# Editing a minibinder against a bacterial GST N-terminal domain-containing protein

Target sequence: MNKVLIGFLVLLAVAFNWKKFTADAQTPANISMAHGQQVVLYATDWCGYCARTRKYFKDNNIPFTEYDIEKSSEGREQYDQLNGKGVPLLVVNGEVIRGYNPNAIQQAMKKIN

Starting binder: PFYLPPSFLARYAERRGRPPTDDEKERVAAGFSRRIQDLPDLSDEEMEREFDRFLDELDAAES

Folding the sequences together gives this model.
Amino acid sequence: MNKVLIGFLVLLAVAFNWKKFTADAQTPANISMAHGQQVVLYATDWCGYCARTRKYFKDNNIPFTEYDIEKSSEGREQYDQLNGKGVPLLVVNGEVIRGYNPNAIQQAMKKIN
Amino acid sequence: PFYLPPSFLARYAERRGRPPTDDEKERVAAGFSRRIQDLPDLSDEEMEREFDRFLDELDAAES
């Protein structure tokens, strides 16, 4: 097998893996790192449990980033990659939390470091 | 679609003496989400009472 063919195959593998690396940017750990290990909330405006979750964060002075999955294509893409089956969906320090759950939020926030 | 909070799932099971079926979870989650979306300032205790009232109303409608 000549060296030119091997070099071509390596370039194709790098190009293919480049797409996989950008697709993998939507994992829970990558989402948390992109937001400084803060809380990320995937929600809608019409969701009562989402409103309750926002209130929890505000009452406890917990900063969070919110994506409306009906208005944000970026938010919807992340939600789908996390296998979202409902709202609210949260990512807290790489932990996926499905639904309003203050105890799970508190435990996940203790995992800083 | 809505995730039913674990506290309300536990409350449902306590009142009914059994866990909810998957269909019951979905109906309860959707119905209660709609009920509380207009009640943004409830305390935790008020929220539990509101959920109890919601379940009472569901029981009455199913009778």

All structures and outcomes here are computed predictions, and none has been tested in the laboratory.

## The surface around target Tyr49 and Arg52

What does I36K/D44G do to the starting binder?

Prediction: The variant ranks worse, so the start remains the incumbent, the best design so far. Binder Ile36 lies against target Gly48 and Tyr49, and binder Asp44 forms a salt bridge with target Arg52. The variant cannot be placed confidently, perhaps because it adds charge to a nonpolar contact while removing a charge pair.

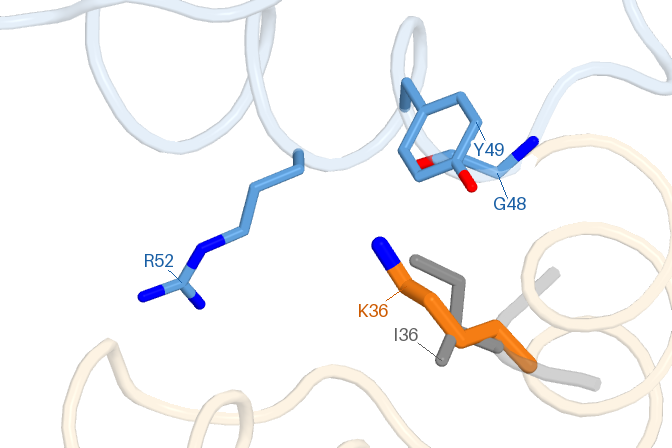
I36K overlaid on the incumbent's pose near target Gly48, Tyr49 and Arg52, with the old side chain gray, the new one orange and target residues blue. In every panel, a dashed line is a polar contact in that particular model; the description keeps to bonds found in a majority of the models.

How does F32Y/L42D fare?

Prediction: The pair is predicted to be deleterious, with no dependable pose. In the incumbent, Phe32 touches target Tyr49, and the binder's Leu42 backbone hydrogen-bonds to target Arg52. Aspartate could offer the same backbone bond, so the cost may come from making either side chain more polar.

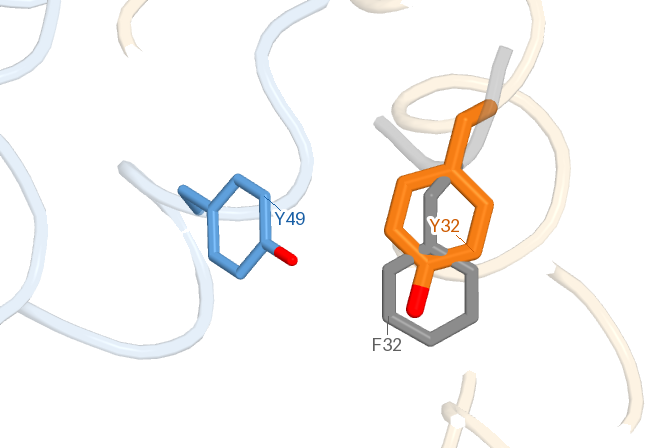
F32Y beside target Tyr49.

What follows from F8V/P40D?

Prediction: It ranks worse, and its position on the target is uncertain. Valine may be too short to replace binder Phe8 against target Tyr49. Binder Pro40 only grazes target Lys55, but its rigid ring may help shape the loop.

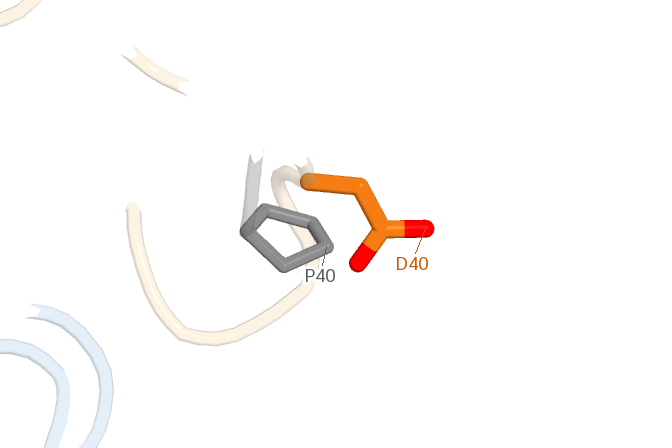
P40D overlaid on the incumbent's pose, with no target residue close enough to draw.

## The binder's N-terminal loop

What happens with Y3F alone?

Prediction: This edit is predicted to be deleterious. Binder Tyr3 rests against target Lys85, Gly86, Val87, Arg98 and Gly99. It hydrogen-bonds to Arg98 and the backbones of Lys85 and Gly86, while its own backbone pairs with that of Val87. Phenylalanine lacks only the hydroxyl yet gives no reliable pose, suggesting that this group helps anchor the loop.

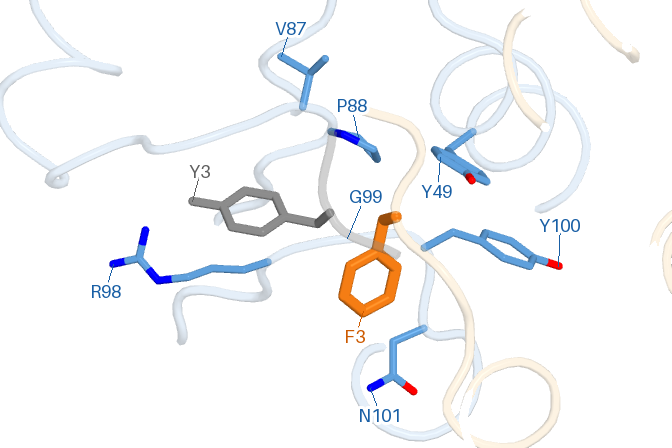
Y3F overlaid on the incumbent's pose near target Val87, Pro88, Arg98 and Gly99.

And P1V/Y3N?

Prediction: The variant ranks worse, without a trustworthy placement. Binder Pro1 touches target Gly86 and makes a backbone hydrogen bond with target Val87, an arrangement valine might loosen. Asparagine can form hydrogen bonds but lacks the reach and broad ring of binder Tyr3.

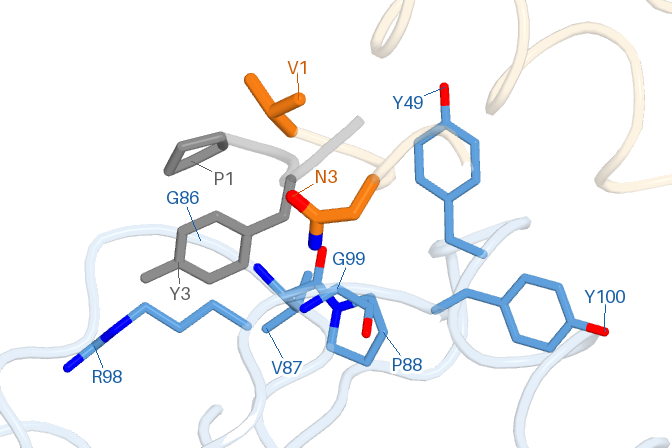
P1V/Y3N overlaid on the incumbent's pose near target Gly86, Val87 and Arg98.

How does F2W/F8I compare?

Prediction: It ranks worse than the incumbent, and its contacts are uncertain. Binder Phe2 sits against target Trp46, Cys47, Tyr49 and Val87, where tryptophan may be too bulky. Isoleucine also removes the aromatic ring that binder Phe8 presents to target Tyr49.

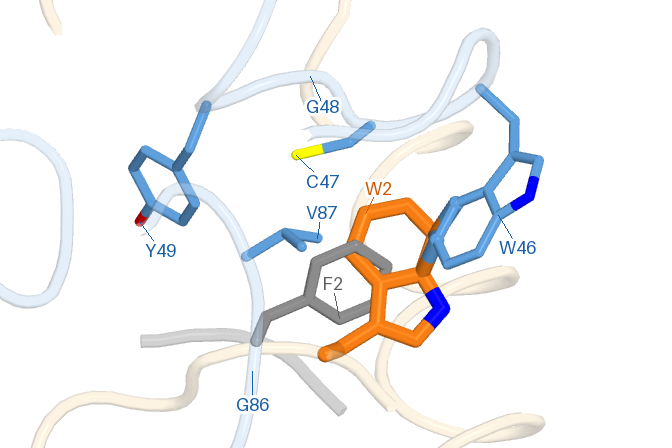
F2W among target Trp46, Cys47, Tyr49 and Val87.

## From target Trp46 to Arg52

What is the effect of Q37H/M47F?

Prediction: The variant ranks better and becomes the incumbent. Binder Gln37 only brushes target Trp46 and Gly48, whereas histidine settles against both and hydrogen-bonds to the backbone of target Asp45. Binder Phe47 keeps methionine's contact with target Arg52 and adds target Tyr100. The binder's Ser43 backbone also gains a hydrogen bond to Arg52. Both rings plausibly fill their sites more fully, though their contributions cannot be separated.

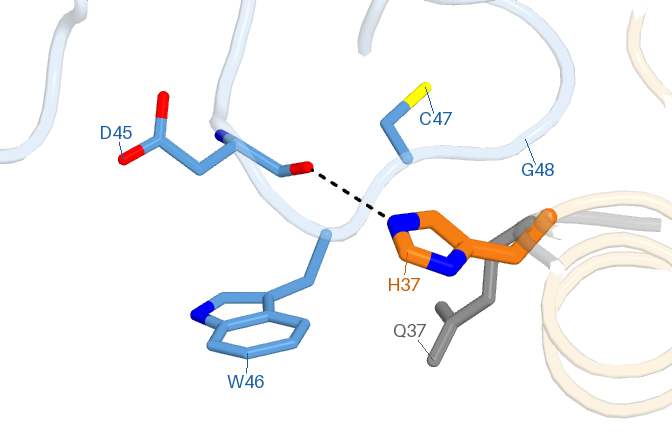
Q37H beside target Asp45, Trp46, Cys47 and Gly48.

Where does F2N/S7M rank?

Prediction: The pair is predicted to be beneficial and is carried forward. Binder Phe2 touches target Cys47, Tyr49 and Val87, while the smaller, polar asparagine touches target Trp46 and Tyr49. Binder position 7 has no lasting contact before or after. Elsewhere, binder Ser33 gains a backbone hydrogen bond to target Tyr49, which may reflect a better-seated helix.

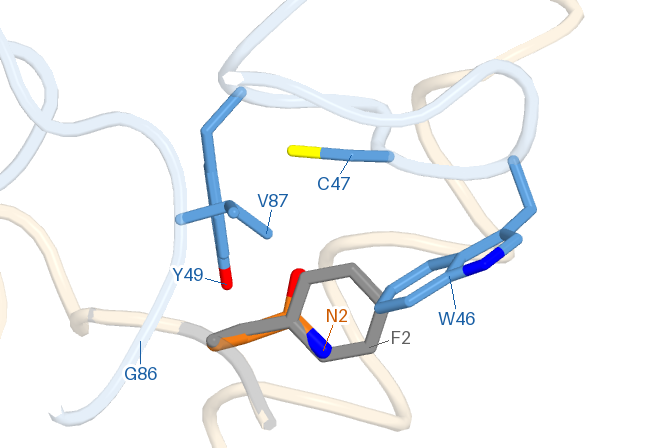
F2N near target Trp46, Cys47, Tyr49 and Val87.

What does N2P/Y3F do?

Prediction: It ranks far worse, and no reliable pose emerges. Proline restricts the backbone where binder Asn2 meets target Trp46 and Tyr49. Binder Tyr3 also loses its hydroxyl, a change already unfavorable alone, so the proline's share is unknown.

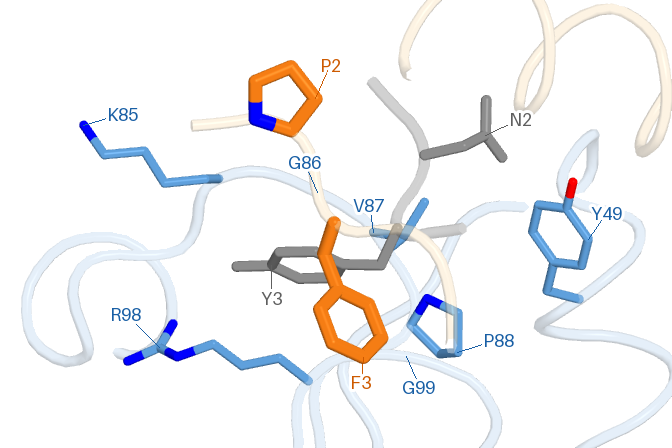
N2P/Y3F overlaid on the incumbent's pose near target Tyr49, Lys85, Val87 and Arg98.

What if N2F/F47M restores two starting residues?

Prediction: The reversal ranks worse. Binder Phe2 adds target Cys47 and Val87 to asparagine's contacts with Trp46 and Tyr49. Binder Met47 keeps target Arg52 but loses target Tyr100. That lost aromatic contact may matter, or position 2 may suit asparagine despite its smaller footprint.

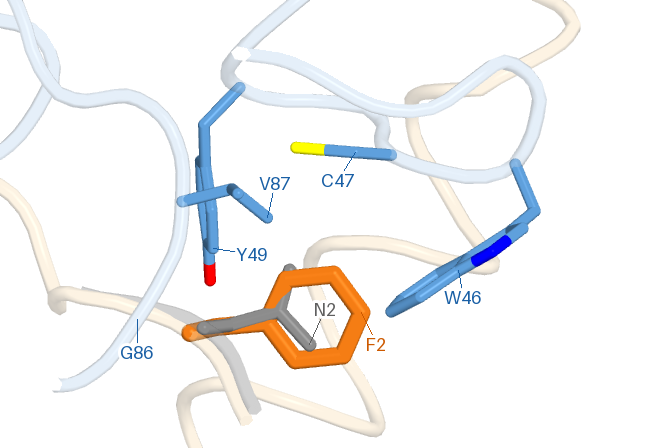
N2F among target Trp46, Cys47, Tyr49 and Val87.

How does H37L/L42F fare?

Prediction: These edits are predicted to be strongly deleterious, leaving the placement unresolved. Leucine's side chain cannot reproduce the hydrogen bond from binder His37 to target Asp45, and may fit target Trp46 and Gly48 less well. Phenylalanine at binder position 42 could distort the loop whose backbone holds target Arg52.

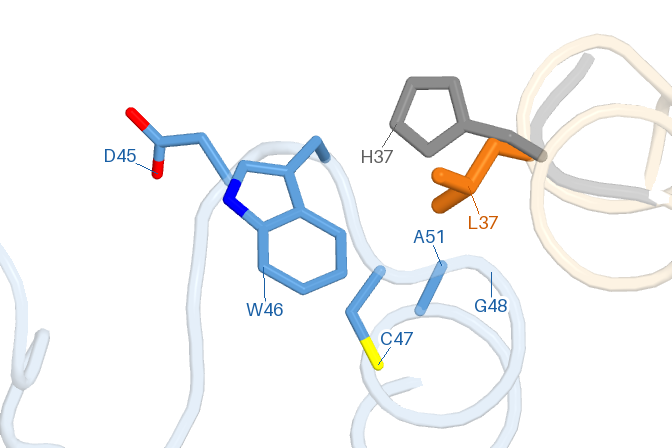
H37L overlaid on the incumbent's pose near target Asp45, Trp46 and Gly48.

What about D41W/L42Q?

Prediction: The variant ranks far worse and cannot be positioned with confidence. Binder Asp41 lightly touches target Lys55, and tryptophan replaces its complementary charge with bulk. Glutamine removes the hydrophobic side chain of binder Leu42, which may orient the backbone toward target Arg52.

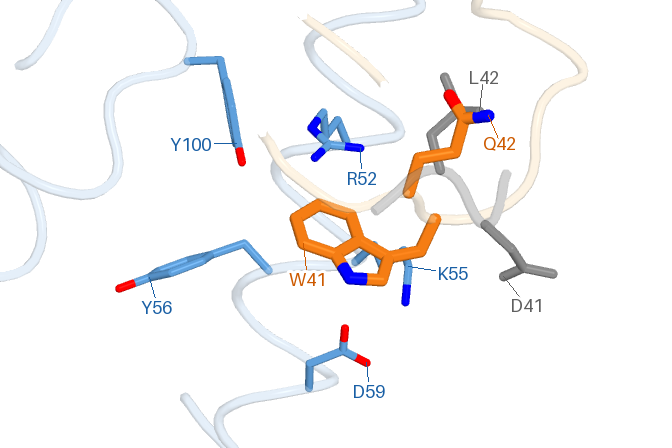
D41W/L42Q overlaid on the incumbent's pose near target Arg52, Lys55 and Tyr56.

## The periphery and target Tyr49 and Tyr100

What comes of E14R/K25Y?

Prediction: It ranks better, and both edits join the incumbent. Neither binder position touches the target consistently, before or after, so contacts do not explain the gain.

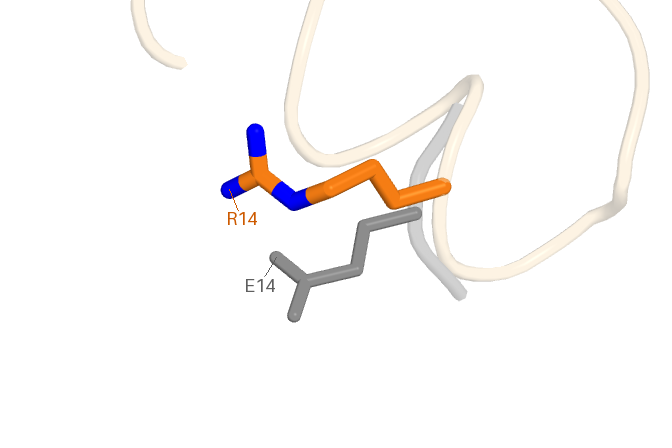
E14R, with no target residue close enough to draw.

How does P5F/L39W compare?

Prediction: The pair ranks far worse, with no dependable pose. Binder Pro5 nestles against target Tyr49 and Tyr100, where phenylalanine may crowd the site and relax the loop. Binder Leu39 has no steady target contact, though tryptophan there could disturb the binder's own fold.

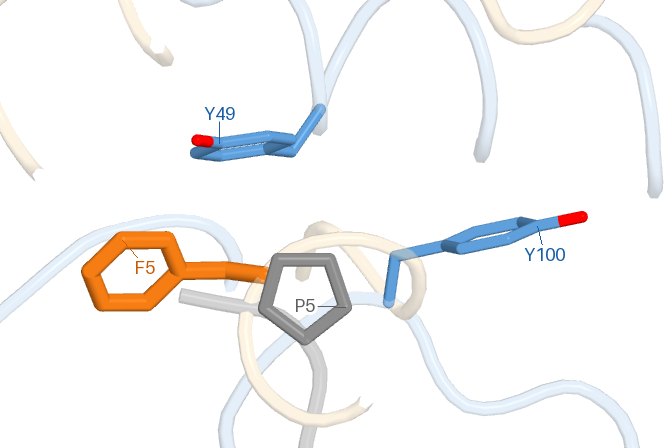
P5F overlaid on the incumbent's pose beside target Tyr49 and Tyr100.

What happens with F32V/F47E?

Prediction: This combination is predicted to be strongly deleterious, and its placement is uncertain. Valine removes the ring that binder Phe32 sets against target Tyr49. Glutamate could in principle pair with target Arg52, but it gives up the flat surface that binder Phe47 offers both that arginine and target Tyr100.

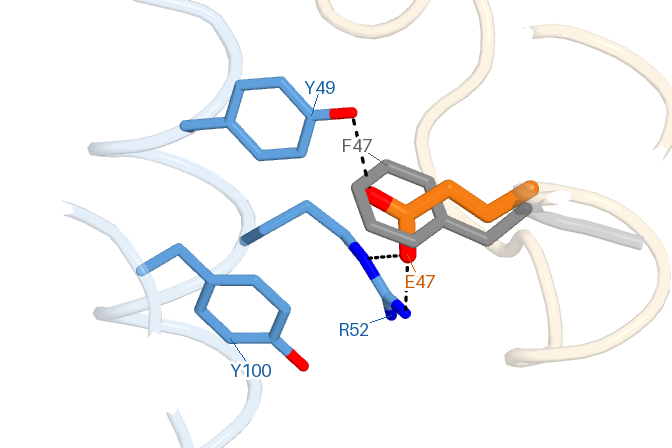
F47E near target Tyr49, Arg52 and Tyr100.

What does L39R do alone?

Prediction: The edit is predicted to be beneficial and is kept. Neither leucine nor arginine makes a lasting target contact here, and binder Ile36 loses its contact with target Tyr49. The contacts leave the gain unexplained, although a charged residue may suit this loop if it faces solvent.

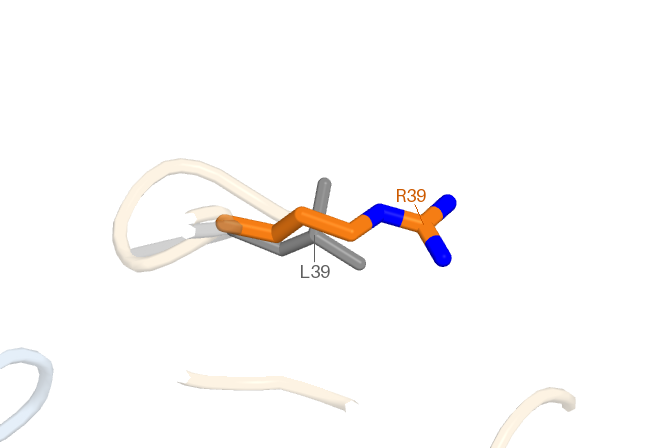
L39R, with no target residue near enough to show.

Where does S33N/F47Y rank?

Prediction: It ranks far worse, without a reliable pose. Binder Ser33 hydrogen-bonds to the backbone of target Gly48 and lies against target Tyr49, to which its own backbone also bonds. Asparagine may be too large for so close an approach. Tyrosine at binder position 47 adds a hydroxyl that may fit poorly beside target Arg52 and Tyr100.

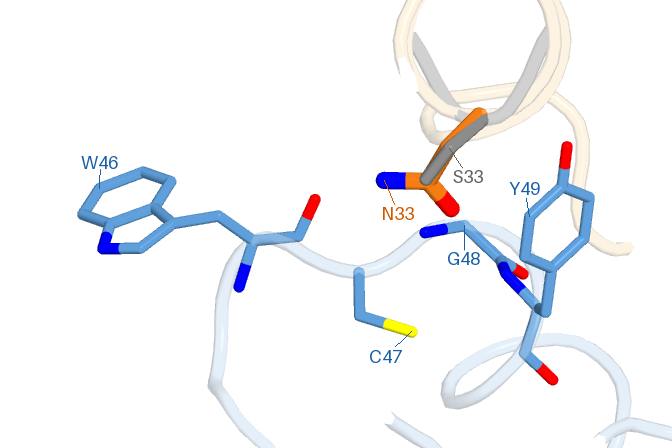
S33N overlaid on the incumbent's pose near target Trp46, Gly48 and Tyr49.

## The whole interface

The best design overall carries F2N/S7M/E14R/K25Y/Q37H/L39R/M47F. It ranks far better than the start, and its interface is predicted with confidence.

Final binder: PNYLPPMFLARYARRRGRPPTDDEYERVAAGFSRRIHDRPDLSDEEFEREFDRFLDELDAAES

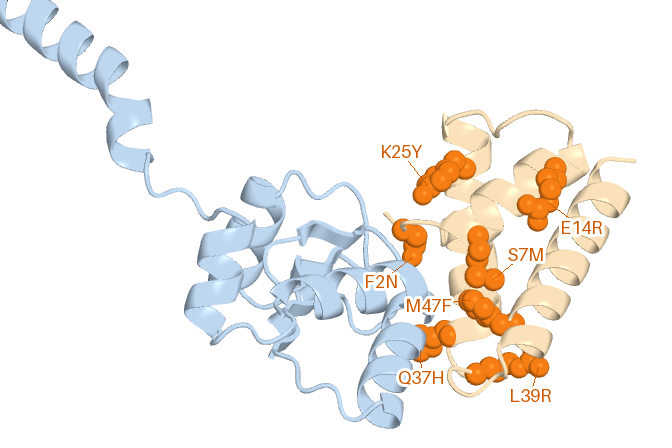
The final complex, with the target pale blue, the binder pale orange and side chains that differ from the start as orange spheres.

The predictions favor a binder whose N-terminal loop pairs with the backbone of target Val87 through binder Pro1 and Tyr3. Tyrosine at position 3 has the clearest support, since removing only its hydroxyl ranks worse. Around target Tyr49, the favored binder has a compact Pro5, an aromatic Phe32 and a small, hydrogen-bonding Ser33, with a nonpolar Ile36 against target Gly48. Binder position 2 need not be aromatic.

They also favor a polar ring, binder His37, against target Asp45 and Trp46, and a nonpolar ring, binder Phe47, against target Arg52 and Tyr100. The binder's acidic Asp44 and its Leu42 backbone further hold that arginine. Away from the contacts, arginine is preferred to leucine at binder position 39.

Changes to avoid in the binder include losing the Tyr3 hydroxyl, enlarging Pro5 or Ser33, shrinking Phe8 or Phe32, replacing Leu42, and placing charge at positions 36 or 47. Apart from the hydroxyl, these cautions rest on paired edits, so each is tentative for the individual position.